# A nanobody on the helical surface of ribosomal protein uL13

The surface this nanobody covers is mostly helical, with aromatic and aliphatic side chains set among positively charged ones. It belongs to the large ribosomal subunit protein uL13 from Candidatus Woesearchaeota.

Target sequence: MKMIIDATDAVLGRVAAFAVIRAKQGNDVSVINCEKAVISGSKSYVYAKYDHRMNMGTPRHGPFLSRSPERIMKRAIRGMLEHKKASGKELLSRIKCYSGVPDALRGQKAERAPKSDISKIPNTRFVRVSALSNHLGGQ

Starting nanobody: EVQLVESGGGLVQPGGSLRLSCAASGGTSSTDMMGWFRQAPGKEREFVAAIFLRSRKPAYADSVKGRFTISADNSKNTAYLQMNSLKPEDTAVYYCAKDNILMELDWGQGTLVTVSS

Predicted starting complex, target first:
């Protein structure tokens, strides 16, 4: 069954966890508006964390493919799966991530990850995934 | 549910040193980062240092580079912050933090560091 999750103003880790749950239930999952998701934490902390994660094992740079908003979301999802095992690879293949809304999904009903909305998480700092993506690509 | 317990805070003169410890216990999440944040009275909580437990690579805020050193003992689930050349501006409550499976932070109770003549 096909399912769409809208990541707009939603915390990255909670969106990723929800996508995993839906894939385990047998759905083909599309996560849209990944650039509009947020990551909780201060800018200095979030940038340090992702600089470390994105640069491991890559002493010479290639293209900035792993720094796009959809790749940031996909990496978070992969971290919640046993992606080296056949079952984890199958689940990961069921989850597609997009910046914006692809034409094929336009006008279709999207769901929100439970308890993920930034408006419901008071007193915390946030970094927009688009801002993080720009930071990682501008290095 | 993870529990983080800080220790090692206290009163010290400018130029002095302190070593903070943070022991992690409980919880089911296996994650790769522990760190320290601080909050001075009337100010927002700010990042100080983090260590990535598998690589043991540190990251520091600019204000503490060269003066503070973060390390970890993975066998004890403990992170340490060696604070040298302390300044009055370092006075704050220091909080240990650890990321969780949702890629969010769990916090300790805080330990007060006062740098004063």
């Amino acid at each position: 069954m096909k399912m769409i999750i809208d990541a707009t103003d939603a915390v990255l880790g909670r969106v990723a966890a929800f996508a995993v749950i839906r894939a385990k239930q047998g759905n083909d999952v599309s996560v849209i508006n990944c650039e509009k998701a947020v990551i909780s934490g201060s800018k200095s902390y979030v940038y340090a964390k992702y600089d470390h994660r994105m640069n491991m094992g890559t002493p010479r740079h290639g293209p900035f493919l792993s720094r796009s908003p959809e790749r940031i979301m996909k990496r978070a999802i992969r971290g919640m799966l046993e992606h080296k095992k056949a079952s984890g690879k199958e689940l990961l293949s069921r989850i597609k991530c997009y910046s914006g809304v692809p034409d094929a999904l336009r006008g279709q009903k999207a769901e929100r990850a439970p308890k993920s909305d930034i408006s419901k998480i008071p007193n915390t700092r946030f970094v927009r995934v688009s801002a993080l993506s720009n930071h990682l690509g501008g290095q | 549910e993870v529990q983080l317990v800080e220790s090692g805070g206290g009163l010290v003169q400018p130029g002095g040193s302190l070593r903070l410890s943070c022991a992690a216990s409980g919880g089911t999440s296996s994650t790769d980062m522990m760190g320290w944040f601080r909050q001075a009275p009337g100010k927002e909580r700010e990042f100080v240092a983090a260590i990535f437990l598998r690589s043991r690579k540190p990251a520091y805020a600019d204000s503490v580079k060269g003066r503070f050193t973060i390390s970890a003992d993975n066998s004890k689930n403990t992170a340490y912050l060696q604070m040298n050349s302390l300044k009055p501006e370092d006075t704050a409550v220091y909080y240990c933090a650890k990321d969780n499976i949702l890629m969010e932070l769990d916090w300790g109770q805080g330990t007060l560091v006062t740098v004063s003549s």

All structures and binding effects here are computed estimates that only experiments could confirm. Numbering is sequential along each chain and follows no antibody scheme.

Initially, binder Met33, Phe37, Phe47 and Leu105 gather around target Tyr45, while CDR2 meets target Lys49 and His52. Binder Glu44 and Glu104 form salt bridges with target Arg125 and Arg14, respectively. Each variant is built on and compared with the template, the best design so far.

## The CDR loops along the target helices

Variant p.Asp32Tyr has lower predicted affinity than the template. The CDR1 aspartate has no steady partner, whereas tyrosine hydrogen-bonds to target His52 and lies against His52, Arg53 and Met56. These added contacts do not explain the loss, though removing a negative charge near a basic surface may contribute. Asp32 stays.

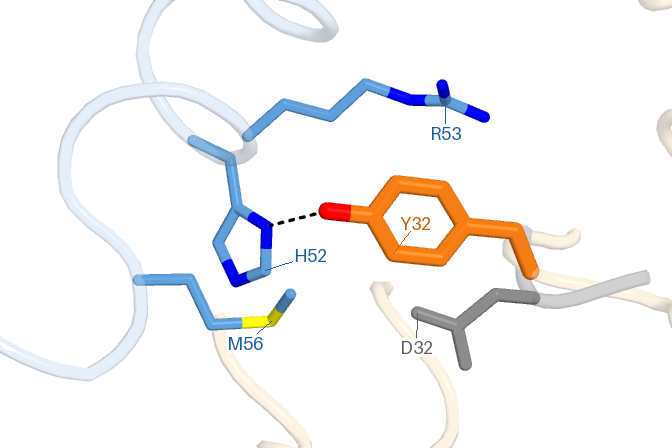
Replacement p.Asp32Tyr beside target His52, Arg53 and Met56, with the old side chain gray, the new one orange and target residues blue. Throughout, dashed lines are the polar contacts of just the one model drawn; some don't hold up in repeat predictions, and the text doesn't count them.

When p.Met103Leu is introduced, the modelled complex is about as tight as before. In CDR3, methionine touches target Leu12, Gly13 and Ala76, and leucine keeps the latter two. Another hydrophobic side chain of similar size apparently suffices, but the template is unchanged.

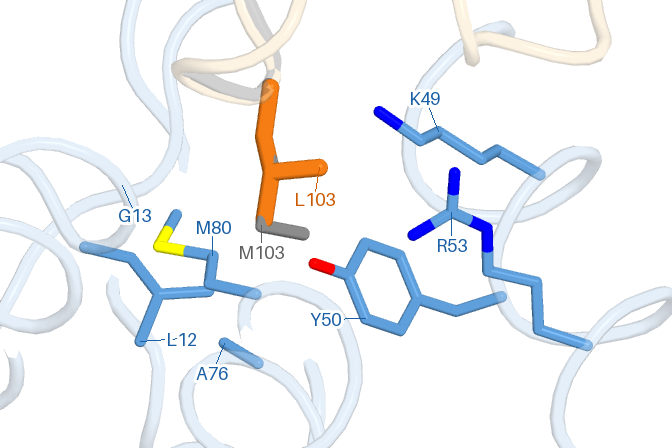
Replacement p.Met103Leu with target Leu12, Gly13, Ala76 and Met80.

Carrying p.Lys57Arg, the binder is predicted to roughly match the template. Either long, basic CDR2 side chain rests against target His52, which may make them interchangeable. Binder Met103 loses its contact with target Gly13 at no evident cost. Lys57 is retained.

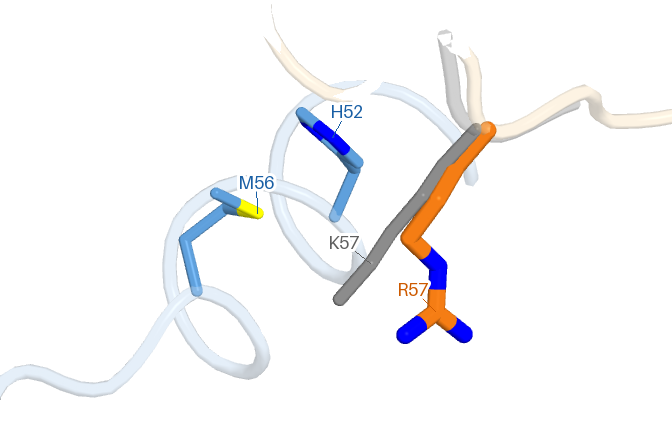
Replacement p.Lys57Arg near target His52 and Met56.

I read p.Leu105Ile as a large loss for predicted binding. The CDR3 leucine sits against target Tyr45, but with isoleucine the binder cannot be placed reliably. Isoleucine branches closer to the backbone, so shape may matter here as well as hydrophobicity. Leu105 stays.

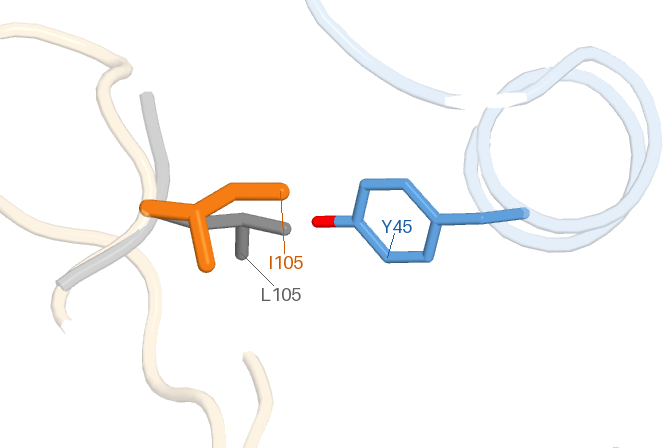
Replacement p.Leu105Ile, laid onto the template's pose, beside target Tyr45.

The variant combining p.Ile101Leu, p.Met103Asp and p.Leu105Met has far lower computed affinity. In the template's CDR3, Ile101 grazes target Met80, Met103 meets target Leu12, Gly13 and Ala76, and Leu105 meets target Tyr45. The variant has no dependable pose and is dropped. Aspartate in a nonpolar patch is a plausible cause, although the replacements cannot be judged separately.

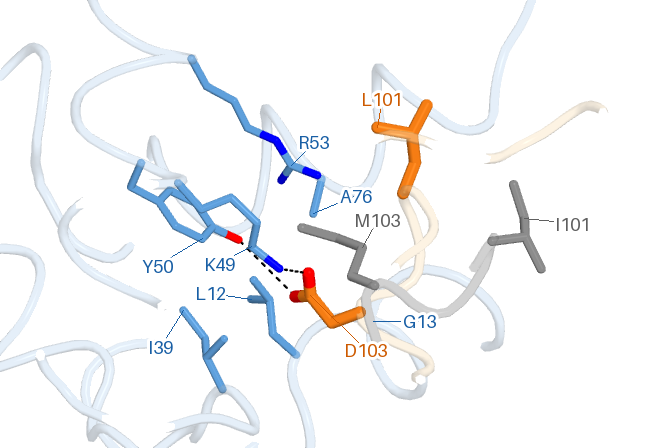
Replacements p.Met103Asp and p.Ile101Leu with target Leu12, Gly13 and Ala76.

## Opposite target Tyr45 and Lys49

When p.Met33Ile is introduced, the predicted complex is much tighter. This CDR1 position shifts its contact from target Tyr45 to Lys49, while binder Met103 loses touch with target Gly13. The shorter, stiffer isoleucine may fit well against the hydrocarbon stem of the lysine, though the contacts alone hardly explain so large a gain. This variant becomes the template.

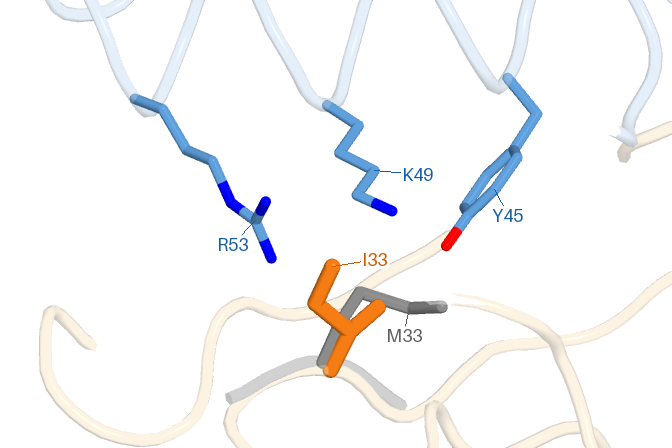
Replacement p.Met33Ile among target Tyr45, Lys49 and Arg53.

Carrying p.Ala50Phe, the binder forms a modelled interaction about as strong as the template's. The CDR2 alanine has no steady contact, whereas phenylalanine reaches target Tyr45, Ala48 and Lys49. Target Arg53 also gains a salt bridge with binder Asp32 and a contact with binder Phe52. A fuller interface need not be a better one, and the template keeps alanine.

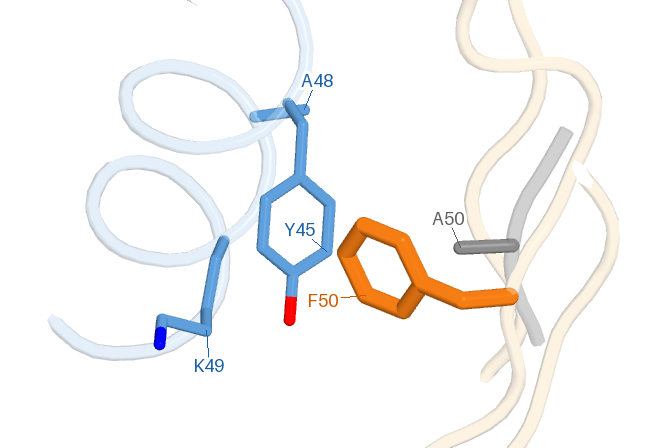
Replacement p.Ala50Phe facing target Tyr45, Ala48 and Lys49.

## The loops around target His52 and Arg14

Together, p.Ile33Thr, p.Ser55Ala and p.Leu102Thr amount to a large loss for predicted binding. In the template, Ile33 meets target Lys49, Ser55 of CDR2 hydrogen-bonds to target His52, and Leu102 of CDR3 brushes target Gly13, Arg14, Ala17 and Met80. The threonines reduce hydrophobic surface and alanine removes a hydroxyl, but no reliable structure emerges to suggest which matters. None is kept.

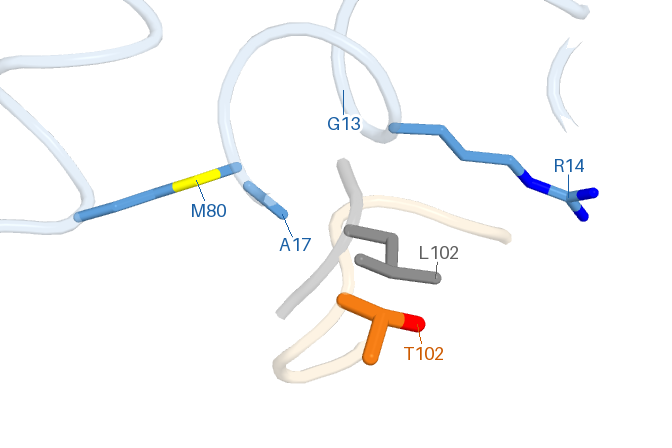
Replacement p.Leu102Thr, laid onto the template's pose, near target Gly13, Arg14, Ala17 and Met80.

The variant with p.Ile33Phe, p.Ser55Asp and p.Glu104Asp has far lower expected affinity. The original residues contact target Lys49, His52 and Arg14, respectively, and the new arrangement is too uncertain to describe. Phenylalanine might crowd the target lysine, or the shorter acid in CDR3 might strain the salt bridge to Arg14. The template stands.

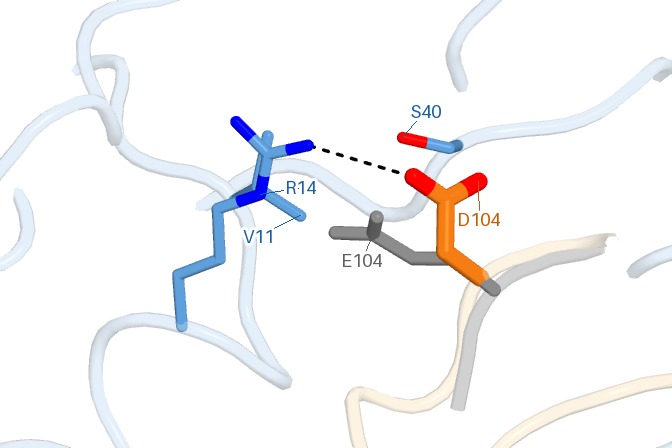
Replacement p.Glu104Asp with target Val11, Arg14 and Ser40.

When p.Asp32Tyr is introduced again, now beside Ile33, the modelled complex is much weaker. Asp32 still has no steady contact, and this time the tyrosine variant has no trustworthy placement. Contacts offer no explanation, but the predictions disfavor tyrosine in both backgrounds, so aspartate remains.

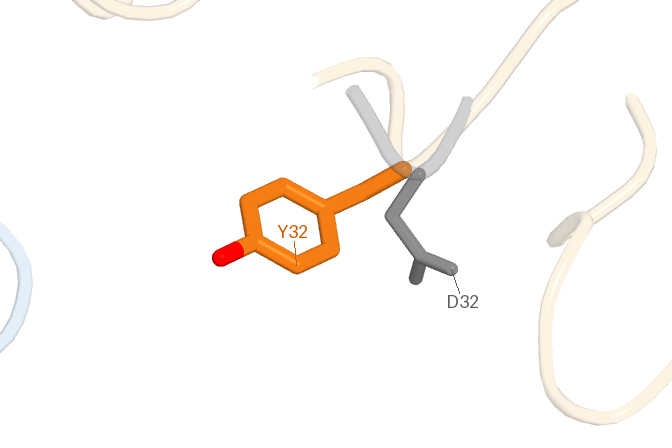
Replacement p.Asp32Tyr, laid onto the template's pose, with no target residue close enough to draw.

Carrying p.Phe52Ser, p.Lys57Trp and p.Met103Val, the binder is predicted to hold the target far more weakly. In this template, Phe52 lies against target Lys49 and His52, Lys57 against target His52 and Met56, and Met103 against target Ala76 and Met80. The variant alters side-chain size at all three sites and yields no credible pose, leaving the cause unresolved. It is set aside.

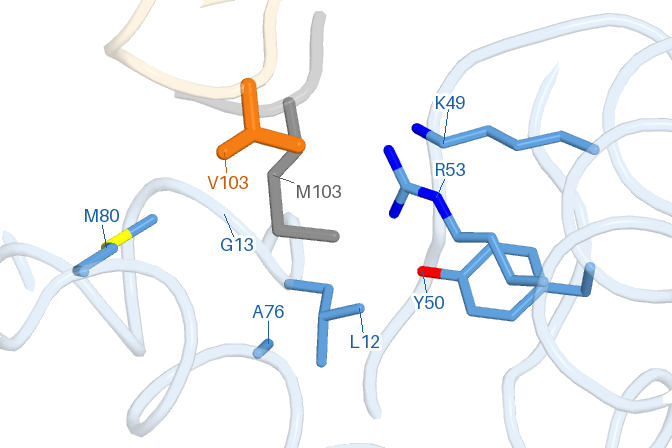
Replacement p.Met103Val, laid onto the template's pose, with target Leu12, Gly13, Ala76 and Met80.

I count p.Phe52Ile, p.Leu102Thr and p.Glu104Asp together as a large loss for computed binding. They remove the ring beside target Lys49 and His52, shrink a lightly touching CDR3 leucine, and shorten the acid paired with target Arg14. The new contacts cannot be established, and the template stays. Both CDR3 replacements occur in earlier unfavorable combinations, which raises suspicion without isolating either.

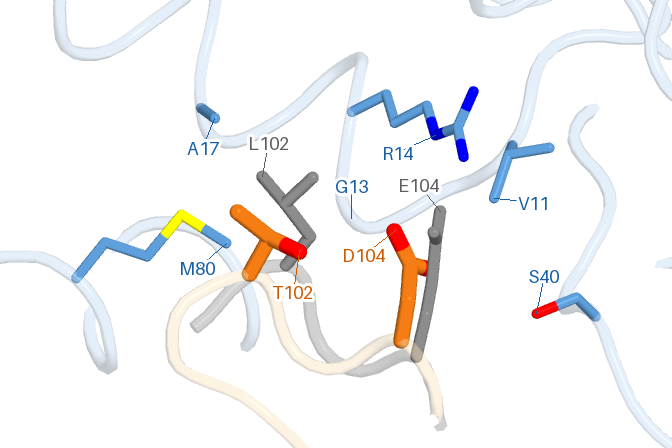
Replacements p.Leu102Thr and p.Glu104Asp, laid onto the template's pose, near target Val11, Arg14 and Met80.

## The target's basic side chains

The variant combining p.Ala50Phe, p.Phe52Leu and p.Asp99Glu has higher predicted affinity. Where alanine has no lasting contact, Phe50 spans target Tyr45, Ala48, Lys49 and His52. Leu52 keeps its predecessor's contact with target His52 but gives up Lys49. In CDR3, Asp99 only skims target Arg53, whereas the longer Glu99 forms a salt bridge with target Lys49. Binder Phe47 and Ala59 gain contacts with target Ala48 and His52, respectively, and binder Ser55 loses its hydrogen bond.

Since p.Ala50Phe alone makes little difference, the gain seems to need at least one companion. Perhaps the smaller Leu52 accommodates the new ring, or the salt bridge adds stability. All three replacements enter the template.

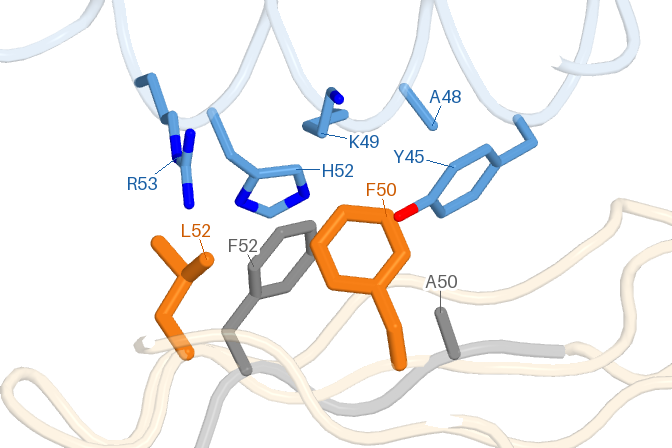
Replacements p.Ala50Phe and p.Phe52Leu beside target Tyr45, Ala48, Lys49, His52 and Arg53.

When p.Leu102Glu is introduced, the computed complex is much weaker. Leucine lightly touches target Gly13, Arg14, Ala17 and Met80, while glutamate lies along Arg14 and forms a salt bridge with it. That arginine already pairs with binder Glu104, so a second acid may not repay the cost of shedding water in partly nonpolar surroundings. Leu102 stays.

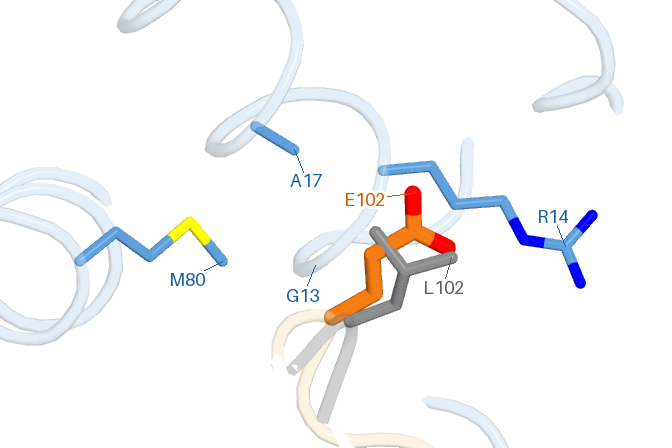
Replacement p.Leu102Glu with target Gly13, Arg14, Ala17 and Met80.

Carrying p.Asp32Arg, p.Leu52Phe and p.Leu105Glu, the binder forms a far weaker predicted interaction. Arg32 brings a like charge close to target Arg53, which aspartate only grazes. Phe52 adds target Lys49 and Arg53 to leucine's contact with His52. Glu105 merely brushes target Ser40 and Tyr45, giving up leucine's fit against that ring, and binder Met103 loses target Met80. Repulsion and lost hydrophobic contact could both contribute. The template is retained.

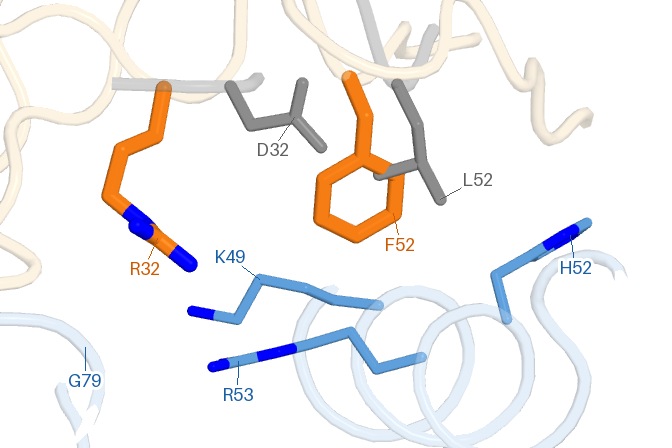
Replacements p.Leu52Phe and p.Asp32Arg near target Lys49, His52 and Arg53.

## The interface as a whole

The best design carries p.Met33Ile, p.Ala50Phe, p.Phe52Leu and p.Asp99Glu, and is predicted to bind far better than the starting nanobody, with a confidently modelled interface.

Final sequence: EVQLVESGGGLVQPGGSLRLSCAASGGTSSTDIMGWFRQAPGKEREFVAFILLRSRKPAYADSVKGRFTISADNSKNTAYLQMNSLKPEDTAVYYCAKENILMELDWGQGTLVTVSS

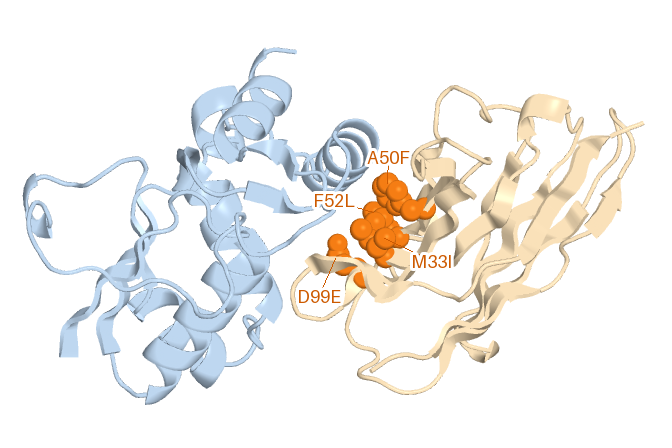
The whole final complex, with the target pale blue, the binder pale orange and side chains that differ from the start as orange spheres.

The predictions favor a hydrophobic cover over the target helix bearing Tyr45, Lys49 and His52. Binder Phe37, Phe47 and Leu105 surround the tyrosine, while Ile33, the only single replacement to bring a gain, meets target Lys49 and Arg53. Binder Phe50 is favored in company with Leu52 and Glu99. Binder position 103, beside target Ala76 and Met80, suits methionine and tolerates leucine in the starting design. Around this cover, binder glutamates 44, 99 and 104 pair with target Arg125, Lys49 and Arg14.

In the binder, the predictions argue against tyrosine at 32, glutamate at 102 and isoleucine at 105. Less certainly, because the evidence comes from combinations, they discourage arginine at 32, acids at 103 or 105, and a shorter acid at 104. They favor well-fitting nonpolar side chains with suitably placed acids, and an extra contact or salt bridge is no guarantee of improvement.